The binder covered a largely β-sheet surface of a surface-adhesin E family protein from Methylopumilus. This surface combined a hydrophobic patch, an exposed strand edge and several loops bearing charged residues. The binder, a 65-residue miniprotein, met it mainly with its first strand and its C-terminal helix.

Target sequence: MKKLLLITILLGLSVQSYADWTLVDKDNNNQYFVDLSAIKKEGKTIKVPAYINHNKMTKDAPYLSEGLMMEFDCKHNQLRIVFIAPYKKHDLEGEPDDSMRIDDAKWMKSGNKGLGAMFNKACKV

Starting binder sequence: MEPLTFPVTFRSADGRRELHVIVSVDARGEPRIVRADGDDDDPEYAAERAEELARVLVRLASYVQ

In silico complex, binder last:
């Protein structure tokens, strides 16, 4: 079992105090992780803890990781972000600059890379 | 034609802070942040945070492909 030192953002999401991160995709600058052990079914959708590492900061987004709660509509091939917490360090280390829910987040069509890879893994596609 | 706009509300866990953003998507499908403000004792700081969070969200949304 991987140690969970990064639960502060997802505190209300984990009863066990541990996350089990799975790397589902990477590209030149980013690595994408989901916790498949913490999927919560919420009616016709699922909520899935996730995070992204960035190899380096940018001027417009000076963060090295973001903790996320993803919501997936597996039937309609749609996803959205319903919680975000950006960190100045990789792997959700330290304290986030913010920890925010996103009310009425807009649905997006899923794809095959990045956030879409999270969707594919969680929805078993 | 008019650009497609939609609101985004960020809300803290305790419900005491709200940050509001209006995102506009142009004819080419490129998102822009039109307005950012917050319900906070320091409204300029809240607007700055709302804009920064919205930029992060827009970037992450671009990773759906």
């Amino acid at each position: 079992m991987k140690k969970l030192l990064l639960i502060t953002i997802l505190l209300g999401l984990s009863v066990q105090s541990y996350a089990d991160w799975t790397l589902v995709d990477k590209d030149n600058n980013n690595q994408y992780f989901v916790d498949l052990s913490a999927i919560k079914k919420e009616g016709k959708t699922i909520k899935v803890p996730a995070y992204i590492n960035h190899n380096k900061m940018t001027k417009d987004a000076p963060y090295l990781s973001e903790g996320l709660m993803m919501e997936f509509d597996c039937k309609h091939n749609q996803l959205r972000i319903v919680f975000i917490a950006p960190y100045k360090k990789h792997d959700l280390e330290g304290e986030p600059d913010d920890s925010m829910r996103i009310d009425d987040a807009k649905w997006m069509k899923s794809g095959n890379k990045g956030l879409g890879a999270m969707f594919n893994k969680a929805c078993k596609v | 034609m008019e650009p497609l706009t939609f609101p985004v509300t960020f809300r803290s866990a305790d419900g005491r802070r709200e940050l509001h953003v209006i995102v506009s998507v142009d004819a080419r499908g490129e998102p822009r942040i039109v307005r950012a403000d917050g319900d906070d004792d320091d409204p300029e700081y809240a607007a700055e945070r709302a804009e920064e969070l919205a930029r992060v969200l827009v970037r992450l949304a671009s990773y759906v492909q």

Nothing here was measured: the structures were predicted, and every effect on binding came from how a prediction model scored the interface.

## Trial 1: F10T+E52L

The binder's F10 lay against target I84, M100 and I102, while its E52 touched target P62 and hydrogen-bonded to target Y63. With both replaced, the design was far inferior to the starting one by the score. It could not be placed reliably on the target. Losing an aromatic cover for hydrophobic residues, a hydrogen bond, or both may have been responsible.

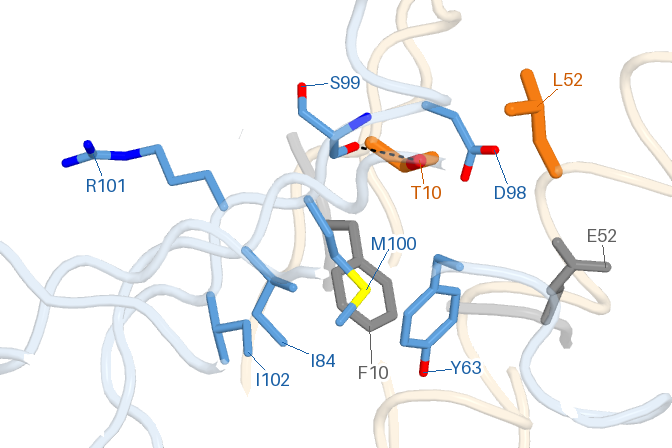
F10T+E52L near target Y63, I84, M100 and I102, with old side chains in gray, new ones in orange and target residues in blue. Only one of the repeated predictions is pictured each time, with dashes for its possible hydrogen bonds; only those that persist from model to model count as bonds in the text.

## Trial 2: A13K+L57V

Binder A13, in a loop, only grazed target S99, and L57, in the helix, rested on target I81 and I102. The modelled interface deteriorated. K13 reached target D97 and D98, and V57 traded I81 for I84. The binder's first strand also slid, so that P7 rather than T9 paired with target D103. The shorter valine may have filled the hydrophobic patch less well, though its effect was not isolated.

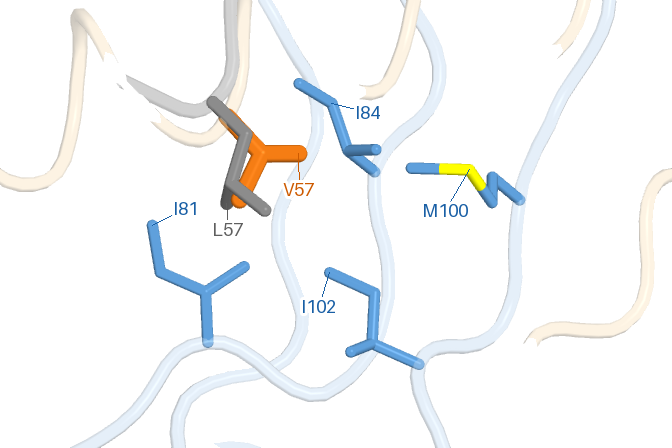
L57V beside target I81, I84, M100 and I102.

## Trial 3: L19M+R49F+L60S

In the starting binder, L19 touched target M100, R49 formed a hydrogen bond to target Y63 and a salt bridge with D98, and L60 sat against target E66, L68 and I81. The variant underperformed by a wide margin in silico, and no dependable binding arrangement emerged. Phenylalanine could supply neither of the arginine's polar interactions, and serine put a hydroxyl into partly hydrophobic surroundings, so there was more than one plausible cause.

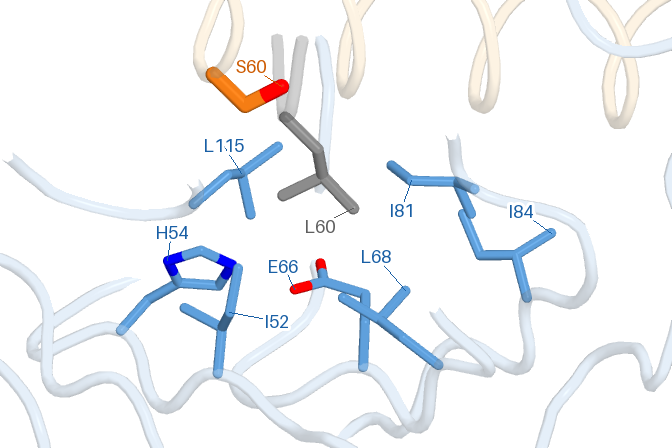
L60S near target E66, L68 and I81, with the variant laid onto the earlier design's pose.

## Trial 4: R11W+S12E+E52W

Binder R11 paired through its backbone with target R101 and formed a salt bridge with D103. S12 touched target M100, and E52 lay by target P62 and Y63. These replacements left the design far inferior by the score, with its position on the target uncertain. Possible causes were the lost salt bridge, the bulk of the tryptophans, and a new negative charge near the target's acidic loop.

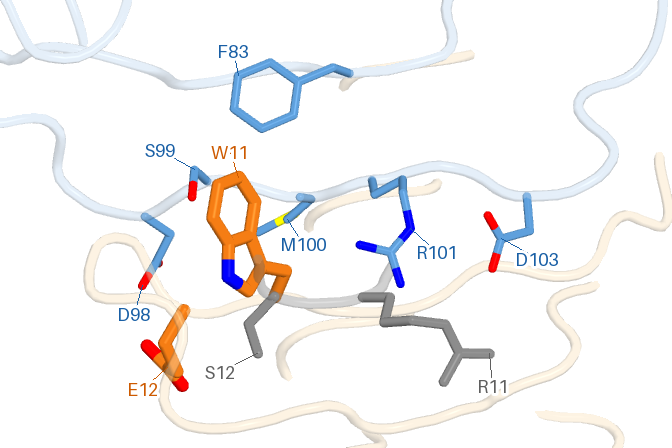
R11W+S12E alongside target D98, M100, R101 and D103.

## Trial 5: R17F+V56L

The binder's R17 made a salt bridge with target D98 and leaned on M100. V56 nestled among target A61, Y63, E66 and I84. In silico, the variant underperformed the running best, still the starting design. F17 found no lasting partner, and L56 gained target P86 while losing A61 and I84. The missing salt bridge or a poorer fit of the longer leucine could explain the decline.

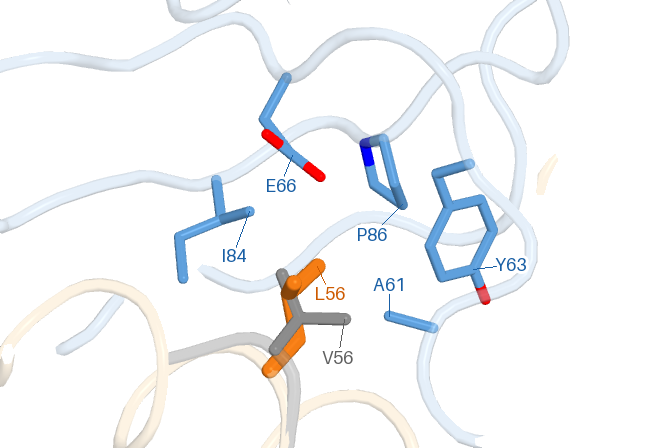
V56L among target A61, Y63, E66, I84 and P86.

## Trial 6: F6Y+A13S

Binder F6 rested on target K106, and A13 brushed target S99. The score was essentially unchanged, and the starting design was kept. Y6 still lay against K106, while S13 made only glancing contact with target S99 and R101. Both added hydroxyls seemed to be tolerated without finding useful work.

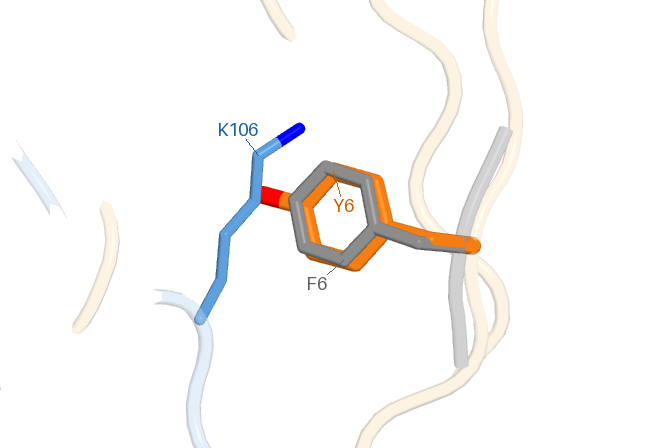
F6Y next to target K106.

## Trial 7: T9I+L53Y

The binder's T9 paired through its backbone with target D103, and L53 contacted target P86 and D98. The modelled interface deteriorated sharply. Y53 spread across target Y63, P86 and D98 through M100, and hydrogen-bonded to the D98 backbone. Meanwhile I9 paired with target R101, and binder F10 left the hydrophobic patch. The large tyrosine may have crowded the strand, and its wider reach evidently did not guarantee a better design.

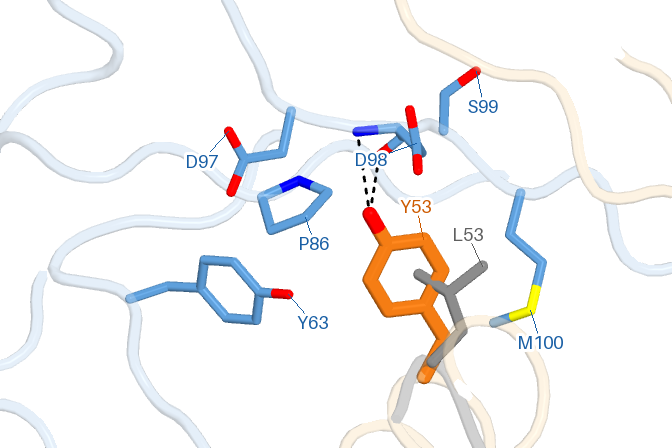
L53Y among target Y63, P86, D98, S99 and M100.

## Trial 8: L19F+L60M

Binder L19 touched target M100, and L60 contacted target E66, L68 and I81. By the score, this pair was far inferior to the running best. F19 had no consistent target contact, M60 exchanged L68 for I52, and the first strand again shifted. Both replacements preserved hydrophobic character, which suggests that shape mattered at one or both positions.

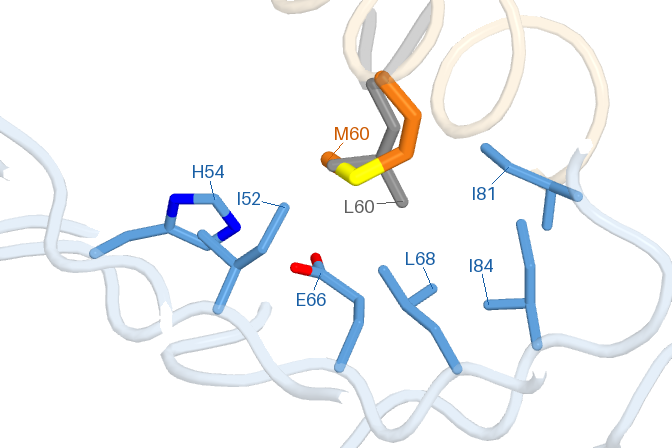
L60M near target I52, E66, L68 and I81.

## Trial 9: A61L+V64I

Near the binder's C-terminus, A61 touched target M108, while V64 lay against target L79 and S110 and made a backbone hydrogen bond with G111. The modelled interface improved, and both replacements entered the running best. L61 reached target I81, and I64 contacted target L79, M108, S110 and L115. The larger aliphatic side chains probably filled spare room at this hydrophobic end of the site, although their separate contributions were unknown.

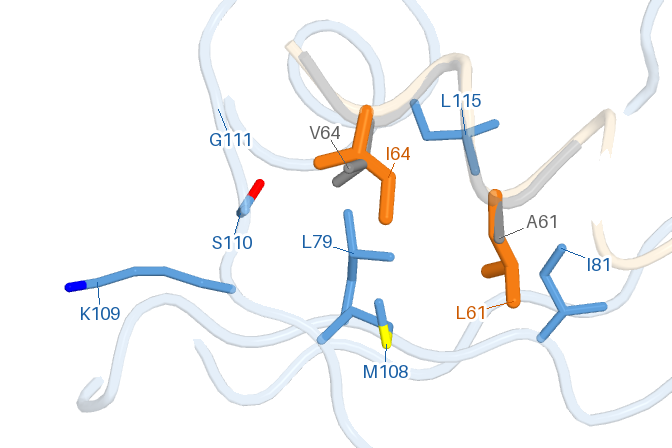
A61L+V64I against target L79, I81, M108, S110 and L115.

## Trial 10: V8A+T9S

In the binder's first strand, V8 scarcely reached target I102, and T9 paired with target D103. The variant outperformed the running best by a large margin in silico, and both replacements were carried forward.

The strand had moved by two residues along its partner. S9 now paired with the target R101 backbone and also hydrogen-bonded to R101 and D103, while P7 took over the backbone pairing with D103. A8 sat on target M100, F6 moved onto I102, and F10 left I84 and M100. Similar shifts had accompanied inferior designs, so sliding alone was not the explanation. More likely, the small side chains suited the new alignment, with alanine fitting closely and serine serving the charged neighbors.

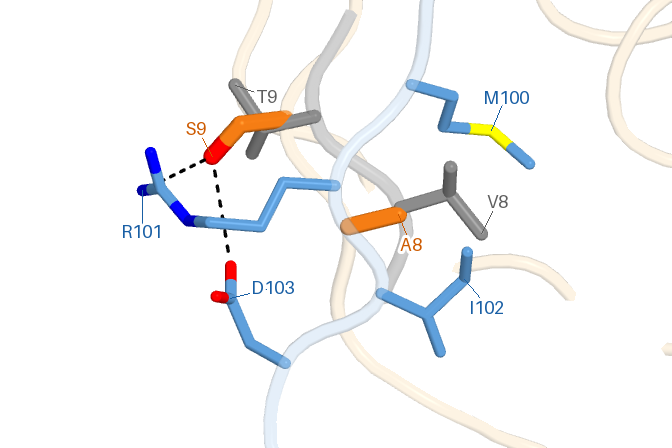
V8A+T9S along target M100, R101, I102 and D103, with the old binder laid onto the new pose.

## Trial 11: A13S+L60Q

Binder A13 now touched target D97 and made a backbone hydrogen bond to D98, while L60 contacted target E66 and I81. A steep deterioration of the modelled interface followed. S13 kept the alanine's contacts, whereas Q60 hydrogen-bonded to target E66 and touched I52 in place of I81. Since A13S had been tolerated in trial 6, suspicion fell on the glutamine, whose polar amide may have been costly beside the hydrophobic patch.

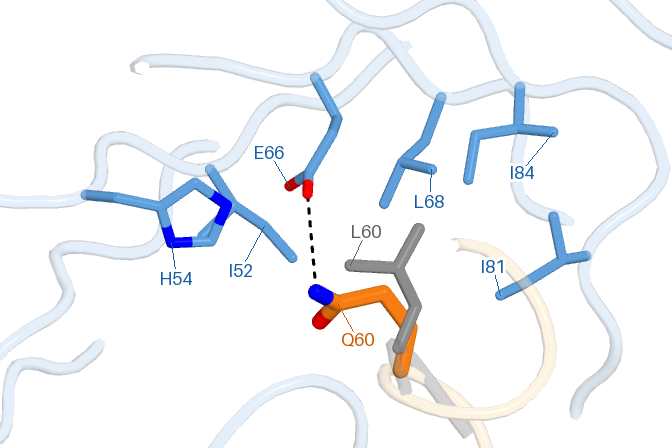
L60Q near target I52, E66 and I81.

## Trial 12: F6L+L57A

The binder's F6 covered target I102, and L57 lay against target I81, M100 and I102. The variant proved far inferior by the score. L6 only skimmed target D104, and A57 was left with faint contacts to I81, I84 and I102. Together the replacements probably uncovered too much hydrophobic surface, in keeping with the decline when L57 was shortened in trial 2.

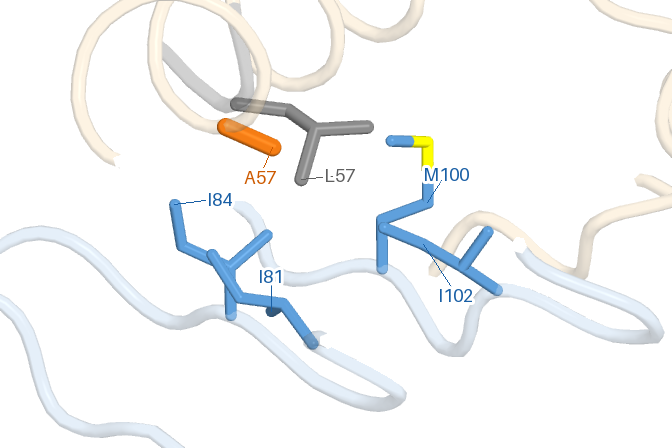
L57A facing target I81, I84, M100 and I102.

## Trial 13: P7K+F10Y+L60A

Binder P7 paired with target D103 and touched D104, F10 lay against target D98, and L60 contacted target E66 and I81. This combination outperformed the running best in silico and took its place.

K7 kept the pairing and added a backbone hydrogen bond to target D104, plausibly helped by removing proline, which has no backbone NH. Y10 gained a hydrogen bond to target D98. A60 touched its surroundings only lightly, so a large side chain was not essential there, and a small nonpolar one could be accommodated. No single replacement could be credited with the gain.

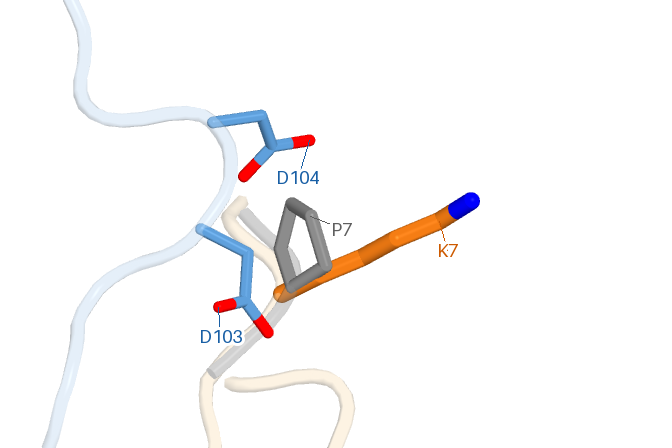
P7K beside target D103 and D104.

## Trial 14: F6Y+V56R+Q65N

The binder's F6 rested on target I102, V56 sat among target Y63, E66 and I84, and Q65 made backbone hydrogen bonds with target N112 and K113. The modelled interface deteriorated greatly. Y6 moved to target K106, N65 retained only a slight contact with K113, and R56 turned toward target P86, D97 and D98. Its new salt bridge with D97 apparently did not offset the contacts given up across these positions.

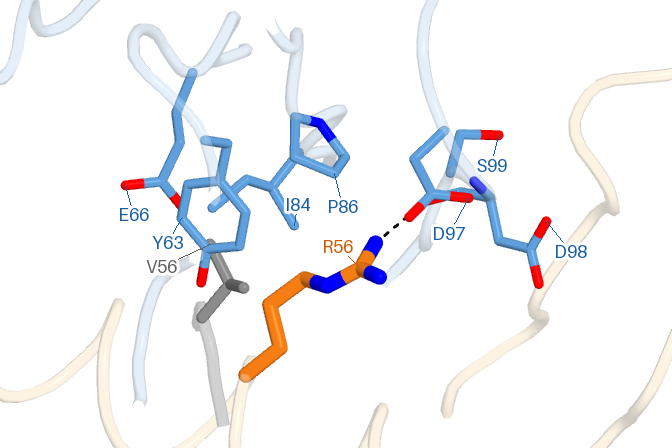
V56R among target Y63, E66, I84, P86, D97 and D98.

## Trial 15: F6Y+V56R

The same replacements of binder F6, on target I102, and V56, by target Y63, E66 and I84, were made with Q65 left intact. The design underperformed heavily in silico. Y6 again lay on target K106, and R56 hovered at the edge of contact with P86, D97, D98 and M100. Q65N was therefore not needed to produce a large decline.

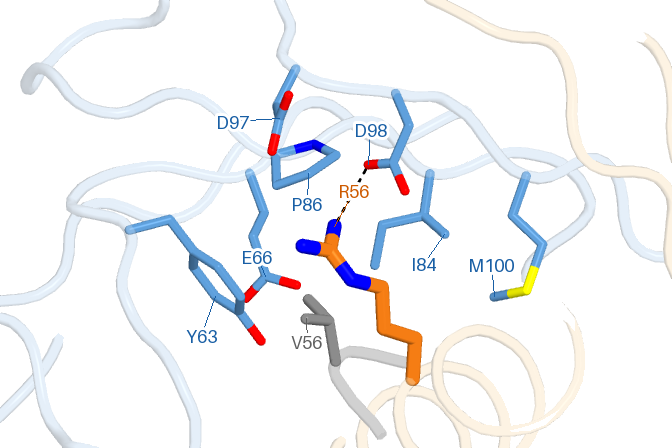
V56R near target I84, P86, D97, D98 and M100.

## Trial 16: V23I+V56R

Binder V23, in the second strand, had no regular target contact, while V56 occupied its place by target Y63, E66 and I84. By the score, the result was far inferior. I23 just reached target M100. R56 contacted target I84, P86 and M100 and formed a salt bridge with D98, while binder K7, S9 and Y10 lost hydrogen bonds. As the common element of three large declines, V56R was the likeliest cause, perhaps because a long, charged side chain could not fit where valine had.

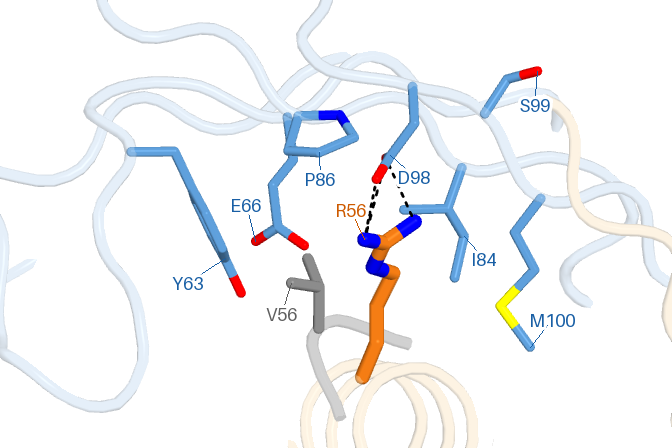
V56R near target I84, P86, D98 and M100.

## Trial 17: F6Y+R11E

The binder's F6 touched target I102, and R11 paired through its backbone with target S99. The modelled interface deteriorated, though less than in the preceding trial. Y6 and E11 both kept those contacts, so their direct interactions did not explain the result. Elsewhere, binder R49 lost its salt bridge with target D97, and S9 and E52 lost hydrogen bonds. Reversing a charge near the target's acidic loop may have contributed.

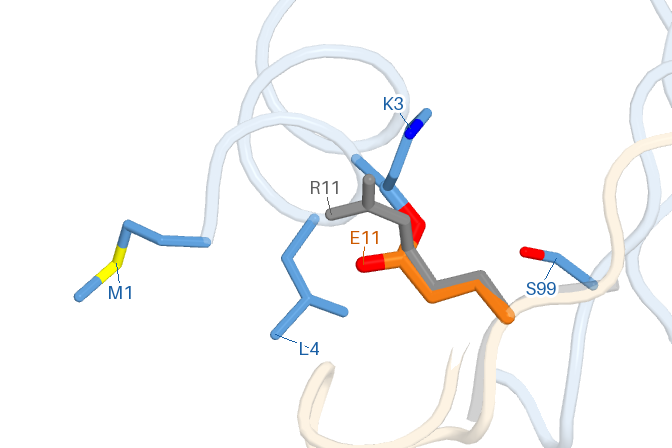
R11E with target M1, K3, L4 and S99.

## The resulting design

The best design overall came from trial 13 and carried P7K+V8A+T9S+F10Y+L60A+A61L+V64I. It was far superior to the starting design by the score, and its interface was predicted with confidence.

Final binder sequence: MEPLTFKASYRSADGRRELHVIVSVDARGEPRIVRADGDDDDPEYAAERAEELARVLVRALSYIQ

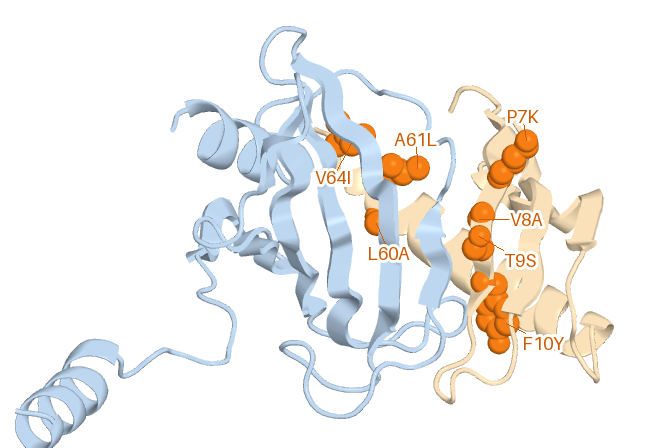
The final complex, with the target in pale blue, the binder in pale orange and side chains that differ from the start as orange spheres.

## What this target wants from a binder

The predictions favored a binder strand paired along target S99, R101 and D103 through positions 11, 9 and 7. In that alignment, the best design had an aromatic residue at position 6 over target I102, lysine in place of proline at 7, alanine at 8 against M100, serine at 9 for hydrogen bonding, and tyrosine at 10 toward D98.

On the helix and tail, the predictions favored aliphatic side chains of suitable size: leucine at 53 and 57, compact valine at 56, and leucine at 61 with isoleucine at 64 over target L79, I81, M108 and L115. Alanine sufficed at 60. Around this core, binder R49 formed salt bridges with target D97 and D98, and R59 with target E66. Binder E52 hydrogen-bonded to target Y63, and the backbones of binder Y63 and Q65 held the target's N112 to L115 segment.

The clearest thing to avoid was arginine at 56. The predictions also disfavored designs with a shortened side chain at 57, a polar one at 60, tyrosine at 53, or the loss of E52, R49 or R11. Those changes were only tried alongside others, so each remains a tentative warning.